The target is a DUF4276 family protein from Bacteroidota: MNDNTIIGVISEGPADRAVITNVLKCTLGIDDANIRALLPINKTDETDRARIKGNDEFGGWSSVKNECIEKKIINQFLAIDGQDFIIIHLDTAEASQYGVLRIPEKNDNYAVNLRELVVEIIDGWLENQEVIDSTLHAVAVEEIDAWLLTIYDVGKDSCKSTDPKKKLGFILGKNQINSTSDYDNYLKLSKPFSKPKEVKRNKFSDFNASLKEFINEVITKTKS

The starting nanobody, numbered sequentially along its chain: QVQLQESGGGLVQPGGSLRLSCAASGLIARSNLMSWYRQAPGKERELVATTAARRDVTQYADSVKGRFTISRDNAKNTVSLQMNSLKPEDTAVYYCNLLDFSSSSDADYWGQGTQVTVSS

Predicted complex (target, then binder):
Amino acid sequence: MNDNTIIGVISEGPADRAVITNVLKCTLGIDDANIRALLPINKTDETDRARIKGNDEFGGWSSVKNECIEKKIINQFLAIDGQDFIIIHLDTAEASQYGVLRIPEKNDNYAVNLRELVVEIIDGWLENQEVIDSTLHAVAVEEIDAWLLTIYDVGKDSCKSTDPKKKLGFILGKNQINSTSDYDNYLKLSKPFSKPKEVKRNKFSDFNASLKEFINEVITKTKS
Amino acid sequence: QVQLQESGGGLVQPGGSLRLSCAASGLIARSNLMSWYRQAPGKERELVATTAARRDVTQYADSVKGRFTISRDNAKNTVSLQMNSLKPEDTAVYYCNLLDFSSSSDADYWGQGTQVTVSS
């Protein structure tokens, strides 16, 4: 990967982007400066922050859907040399609300099957093949918190957790660790994803297939 | 507009096989889900099988797993349902469905249906 390459992130929220950032740093060997917040906007104490909170009341997935369909920010970002990839993040916890007709059976293929349905839906919103070819799908089964559980609930398959956020909060609370779901805290909590020795030792992606599939897609698409 | 045309229905004895086909015409989005549904007399329409246009994912109703196989030809915008080991309870009108995600409101298209009758 070229050190000047910038990857744009469209996510349901800033905490999701923080986790994705650390995964990319290890997977691609890039710096935080190479990762740009496209949606929601990474600004403090501004009218835009108040607007983002209003969007949270209407569901983070709906903001992602609307941008995928309209592509206003996406097209502006991809038009610039060195800005070749975007990440689209969705949690699958609300997948039945944005297009999954039947949630797959919770067998060994659950996470992969659900991810593939959501990827089909995202690519349907994007429609344009060149945009689709530039898209990396951070589809978290069933929340980004389930990716964090691969760090904090060691050895357990987190794709089948019914409430990953609540489970994560319980585990962190027992260890007196802050569980607030904001950018800075989730960047700290997800730090092990950014460390090659930790990733090699712990094999986090073996414990959530949606994380594994995202990492595989990132490697496959960015090496071409 | 998308139009769907089913074919391949008919009368078959228990244990027999049929192959249904559904051809989609019109302006068809590259990403979509194509599905087979069925409706028996006096019952609600139920999902039988689904396949995605781009991703390698299929779903089956529990009652047809191992007996039915959905397949798809994207070049012809055609979906097929191979139905083996047919039982009387498979008797229904089978409907083709296409779900299109390319607009701000998801578009849902239905065929007119094809009758499958399994009887001795």

Every structure and every shift in binding here comes from computation, not measurement.

## Position 32

Were the binder to carry N to G at position 32, in CDR1, how would it fare? Likely on par with the starting design, which remains the current lead.

N32 hydrogen-bonds to the target's E120 through its backbone, and glycine does the same, which may be why the side chain seems dispensable.

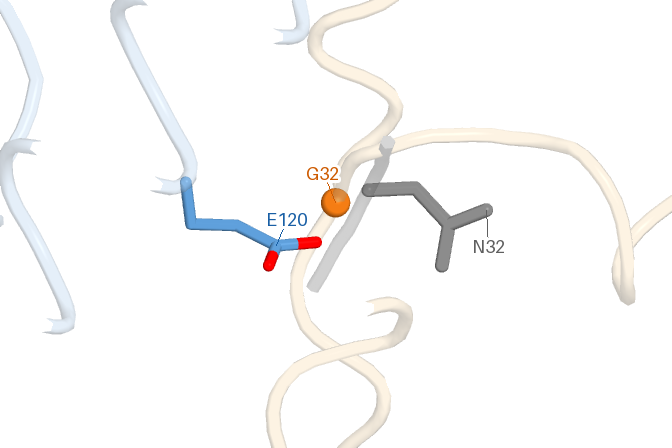
N to G at position 32 beside target E120, with the old side chain gray, the new orange and the target blue. In every panel, a dashed line is a polar contact in that particular model; the text follows the consensus of the predictions, so the two can differ.

## Positions 52 and 56

If CDR2 acquires A to Q at position 52 and D to E at position 56, which way does binding move? Sharply downward, most likely.

A52 rests against the target's E120, while D56 only grazes its E116. The mutant has no reliable predicted placement. Glutamine may crowd the target helix, but either mutation could be responsible.

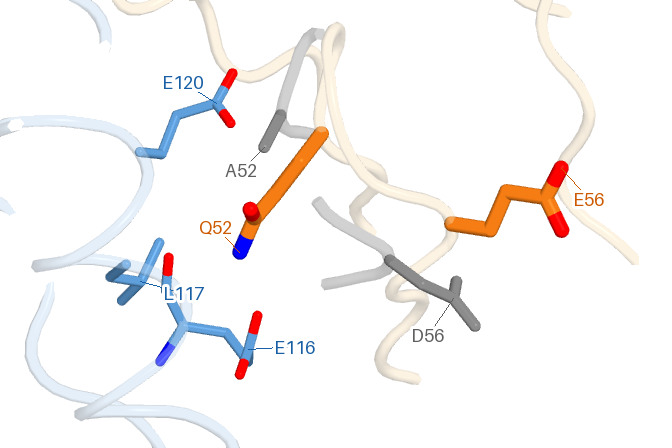
A to Q at position 52 and D to E at position 56, near target E116, L117 and E120.

## Positions 54 and 100

What is your verdict on R to Q at position 54 with D to S at position 100: help, hindrance or neither? A predicted help, and this mutant becomes the current lead.

In CDR2, glutamine keeps arginine's packing and backbone hydrogen bond with target E120, but drops its bond to target Q129. Position 100, in CDR3, makes no steady contact before or after. Elsewhere, binder S31 gains a hydrogen bond to the target's G124 backbone, and binder Q59 and D62 settle against target P104 and E105. These additions may explain the gain, though neither mutation can take sole credit.

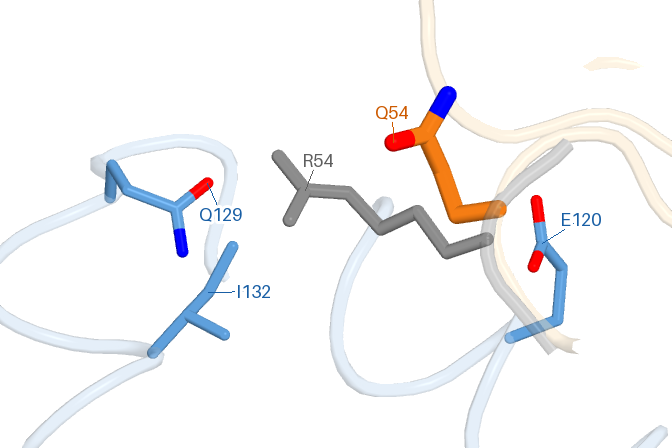
R to Q at position 54, near target E120, Q129 and I132.

## Positions 52 and 99

Would a mutant with A to R at position 52 and L to A at position 99 outcompete the current lead? No, it is predicted to lose badly.

A52 lies against target E120, and L99, in CDR3, against target L101. No convincing complex emerges after the mutations. A second setback with a larger residue at 52 suggests little room there, though neither mutant isolates it.

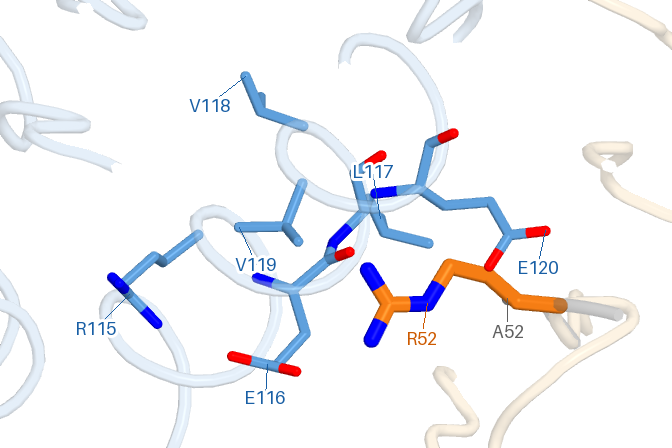
A to R at position 52, overlaid on the earlier pose beside target residues R115 to E120.

## Position 33

How would the binder fare with L to K at position 33? Likely far worse than the current lead.

This CDR1 leucine leans on the target's L117, whereas the lysine mutant cannot be placed with confidence. Burying a charge against a hydrophobic side chain is probably too costly.

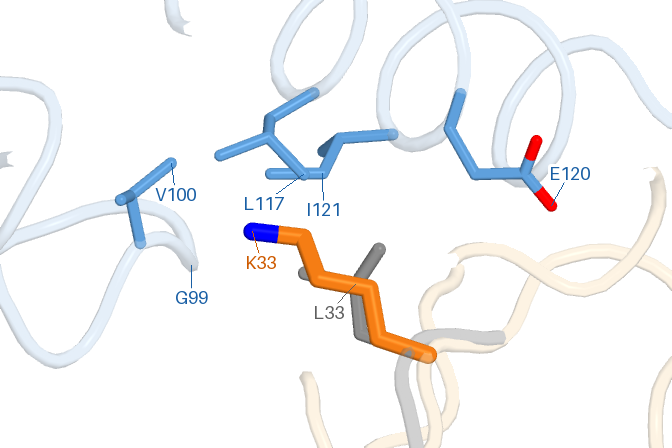
L to K at position 33, overlaid on the earlier pose near target L117, E120 and I121.

## Position 101

Suppose the current lead acquires F to K at position 101: where does binding go? Steeply down, by prediction.

In CDR3, F101 covers the target's G99, I121 and G124. With lysine, the modelled docking becomes uncertain. Glycines leave backbone exposed, and a flat ring presumably suits that surface better than a flexible, charged chain.

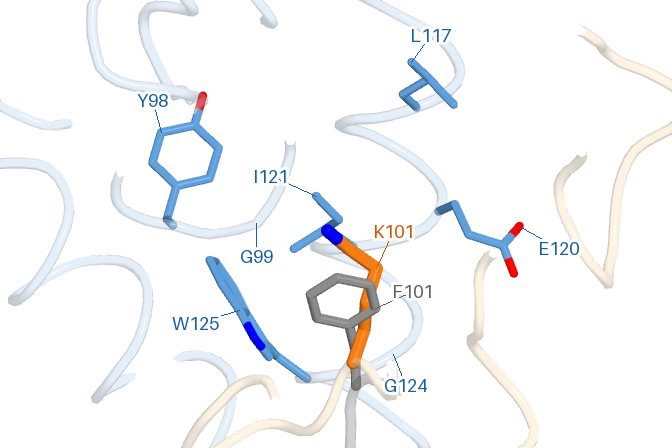
F to K at position 101, overlaid on the earlier pose near target G99, I121 and G124.

## Position 31

Is S to G at position 31 a help, a hindrance or neither? A large predicted hindrance.

S31, in CDR1, presses against target E120 and hydrogen-bonds to the target's G124 backbone. Glycine hardly reaches either. Other contacts shift too, with gains for binder L33 and F101 and losses for Q59, D62 and S103. The serine plausibly steadies the loop against the helix.

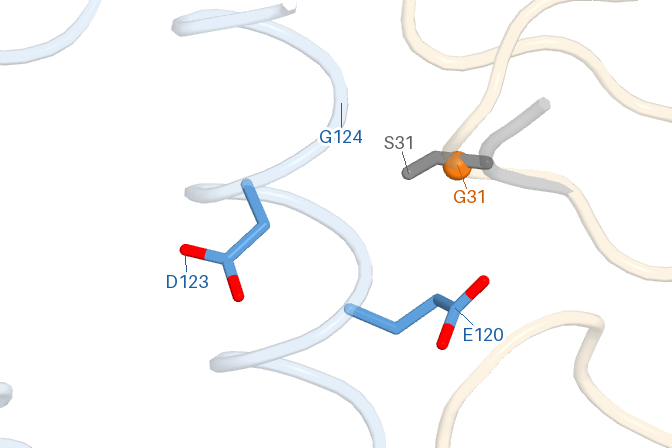
S to G at position 31, near target E120, D123 and G124.

## Positions 57 and 102

Would V to A at position 57 with S to R at position 102 beat the current lead? No, it is expected to trail far behind.

V57, in CDR2, nestles among the target's N113, E116 and L117, while S102, in CDR3, skims its I69, G124, W125 and E127. The mutant finds no dependable fit. Alanine may leave a gap, arginine may crowd its neighbours, or both.

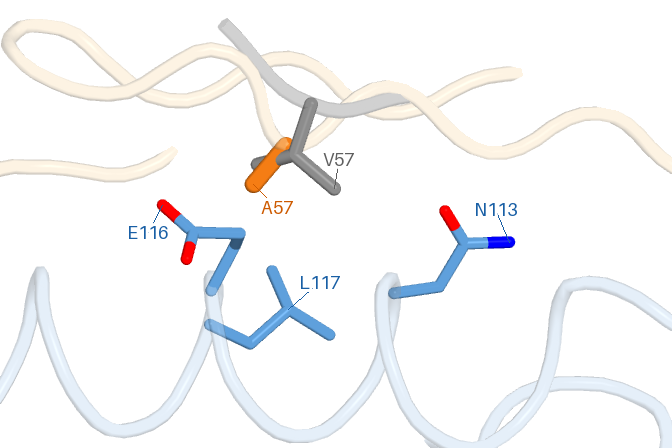
V to A at position 57, near target N113, E116 and L117.

## Position 55

Were CDR2 to carry R to A at position 55, how would the binder compare? Likely much worse.

R55 forms a salt bridge with target E116 and lies along E116, V119 and E120. Alanine keeps the backbone bond to E120 and some contact with E116, but loses the rest. The bridge and long side chain apparently outweigh any repulsion from the target's nearby R115.

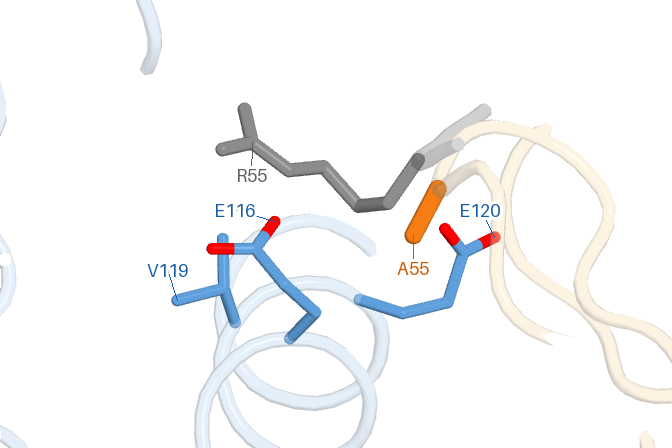
R to A at position 55, near target E116, V119 and E120.

## Position 106

Imagine D to S at position 106, in CDR3: which direction does binding take? Far downward, the prediction says.

D106 makes a salt bridge with the target's K65 and a hydrogen bond to its W125. Neutral serine cannot replace that charge pairing, which may be why the mutant has no well-defined binding position.

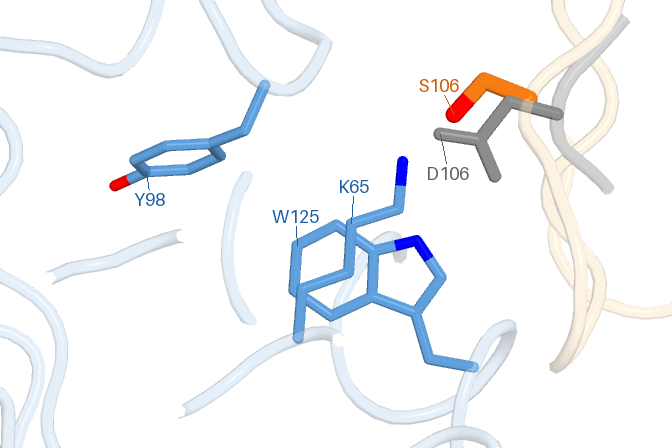
D to S at position 106, overlaid on the earlier pose near target K65, Y98 and W125.

## Position 99

How would you judge L to K at position 99: help, hindrance or neither? A large predicted help, and the mutation joins the current lead.

Leucine sits against target L101, whereas lysine merely brushes target G99. Binder Y37 now meets L101, binder T58 makes a backbone hydrogen bond to target N113, and binder Q59 shifts from target P104 to I103. Binder L33 and L47 lose their contacts with target L117 and R102. The rearrangement may matter, but lysine's own contacts do not explain the gain.

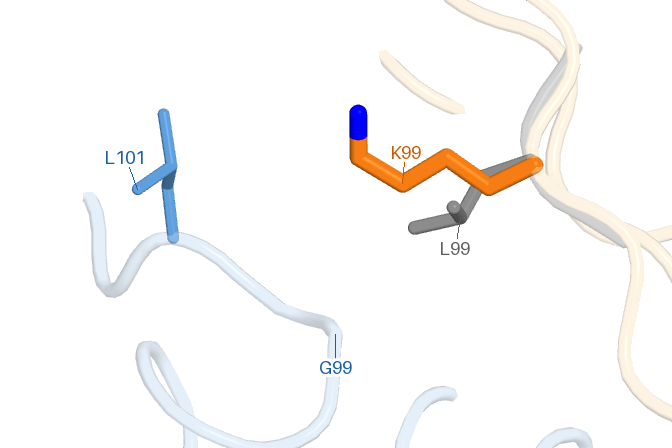
L to K at position 99, near target G99 and L101.

## Positions 57 and 102 revisited

Could V to H at position 57 with S to K at position 102 outcompete the current lead? No, it is predicted to lose by a wide margin.

Valine's fit against target N113, E116 and L117 and serine's light contacts give way to an uncertain complex. Histidine may be too bulky, but both mutants at this pair also put a long, positive residue at 102, so the cause stays open.

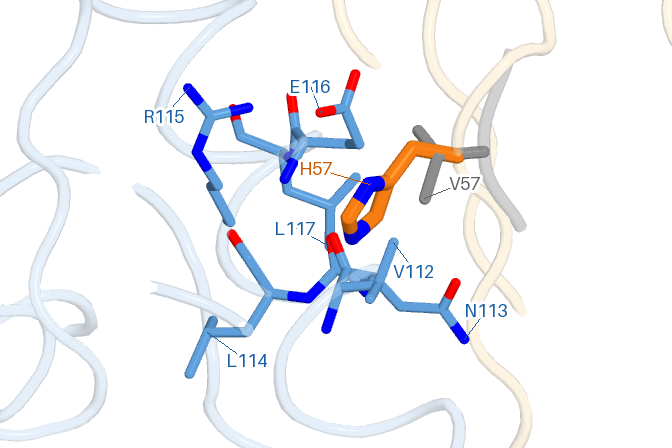
V to H at position 57, overlaid on the earlier pose near target N113, E116 and L117.

## Positions 33, 103 and 105

How would the binder fare with L to F at position 33, S to A at position 103 and S to G at position 105? Likely better, and all three pass into the current lead.

L33 by now rests only on target E120, while phenylalanine spans the target's L101, L117, E120 and I121. In CDR3, A103 loses serine's side-chain hydrogen bond to target E127 but keeps the backbone bond and packing. G105 just reaches target I69, where serine had no steady partner. Binder L47 and Q59 return to target R102, and the contacts gained with K99 disappear. The ring filling a hydrophobic patch is an attractive explanation, though it is never tested alone.

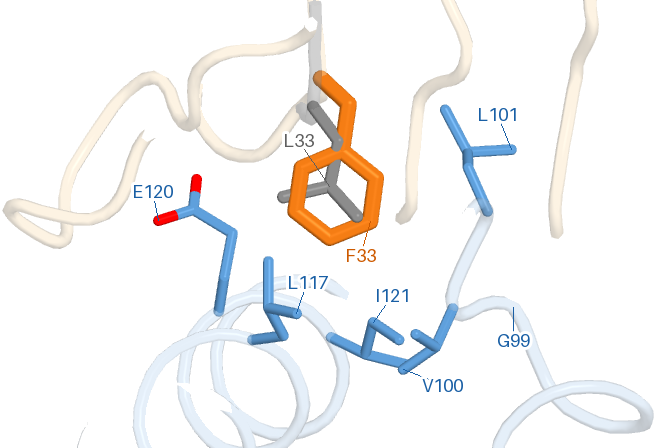
L to F at position 33, near target L101, L117, E120 and I121.

## Position 55 revisited

If the current lead takes on R to Y at position 55, which way does binding move? Strongly downward, most likely.

Arginine bridges to target E116 and stretches along the helix, while the tyrosine mutant yields no trustworthy arrangement. With small and large neutral replacements both faring poorly, the positive charge probably matters.

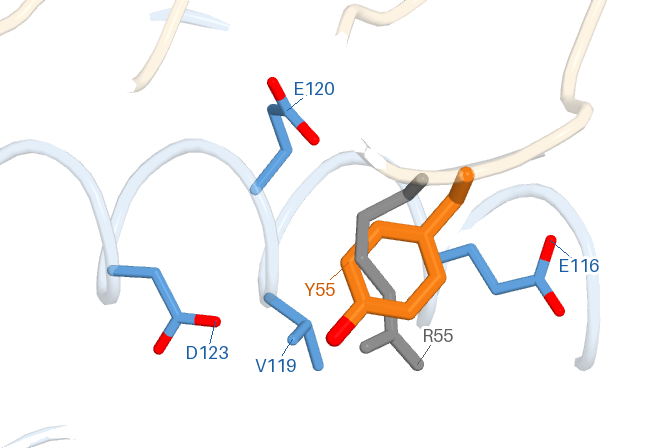
R to Y at position 55, near target E116, V119, E120 and D123.

## Positions 30 and 57

What do you make of R to Y at position 30 with V to P at position 57: help, hindrance or neither? A predicted hindrance.

R30, in CDR1, hydrogen-bonds to the target's E127 backbone, whereas tyrosine only grazes target E120. Proline keeps valine's three partners. Binder R55 gains a salt bridge to target D123, but binder Q59 loses its bond to the target's R102 backbone. The lost hydrogen bonds may account for the decline.

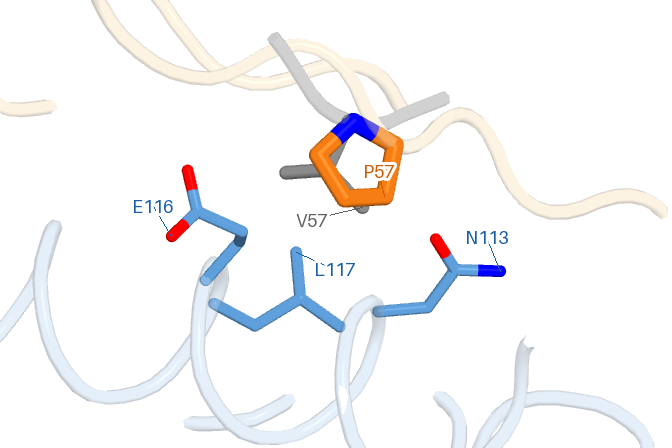
V to P at position 57, near target N113, E116 and L117.

## Positions 30 and 106

Would R to I at position 30 with D to E at position 106 win against the current lead? No, it is expected to lose heavily.

Isoleucine gives up arginine's bond to target E127. Glutamate keeps aspartate's charge, yet loses the links to target K65 and W125 and only skims target Y98. Length may therefore matter as well as charge at 106, although the two mutations cannot be separated.

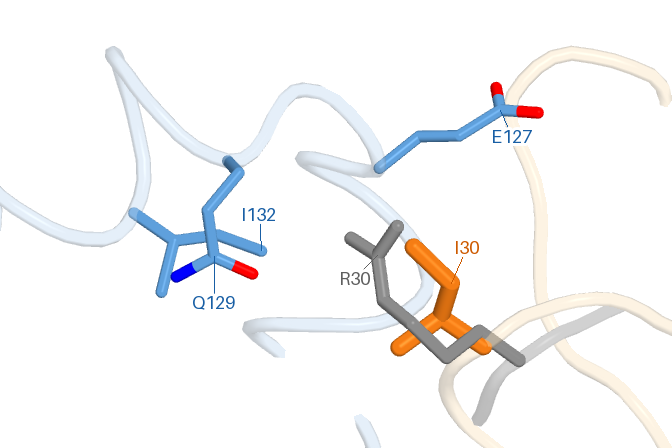
R to I at position 30, near target E127, Q129 and I132.

## What the target wants

The best design, predicted to bind far better than the start, carries L to F at position 33, R to Q at 54, L to K at 99, D to S at 100, S to A at 103 and S to G at 105.

Its sequence is: QVQLQESGGGLVQPGGSLRLSCAASGLIARSNFMSWYRQAPGKERELVATTAAQRDVTQYADSVKGRFTISRDNAKNTVSLQMNSLKPEDTAVYYCNLKSFSASGDADYWGQGTQVTVSS

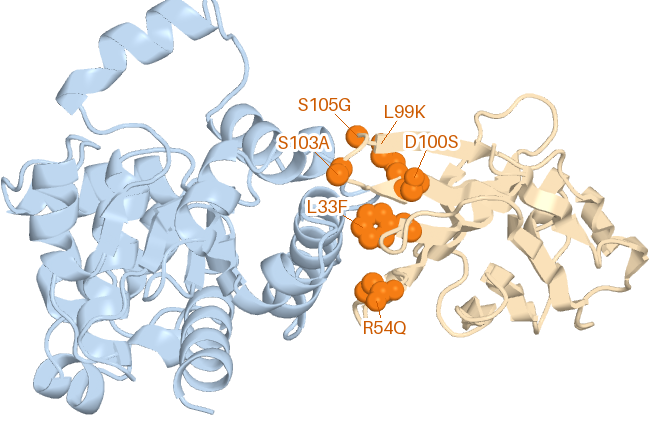
The final complex, with the target pale blue, the binder pale orange and the mutated side chains as orange spheres.

The predictions favor a binder that grips the target helix around E120, using backbone hydrogen bonds from binder positions 32 and 53 to 55. They favor aromatic rings at binder positions 33 and 101, over the target's L101, L117, I121 and G124. Around that core they prefer specific polar side chains: serine at 31 for the target's G124 backbone, arginine at 55 for its E116, and aspartate at 106 for its K65 and W125. Lysine is preferred to leucine at binder position 99, for unclear reasons.

They disfavor lysine at binder positions 33 and 101, glycine at 31, and loss of charge at 55 or 106. Less certainly, since the evidence comes from paired mutations, they favor keeping arginine at 30, alanine at 52 and valine at 57, and avoiding long, positive side chains at 102.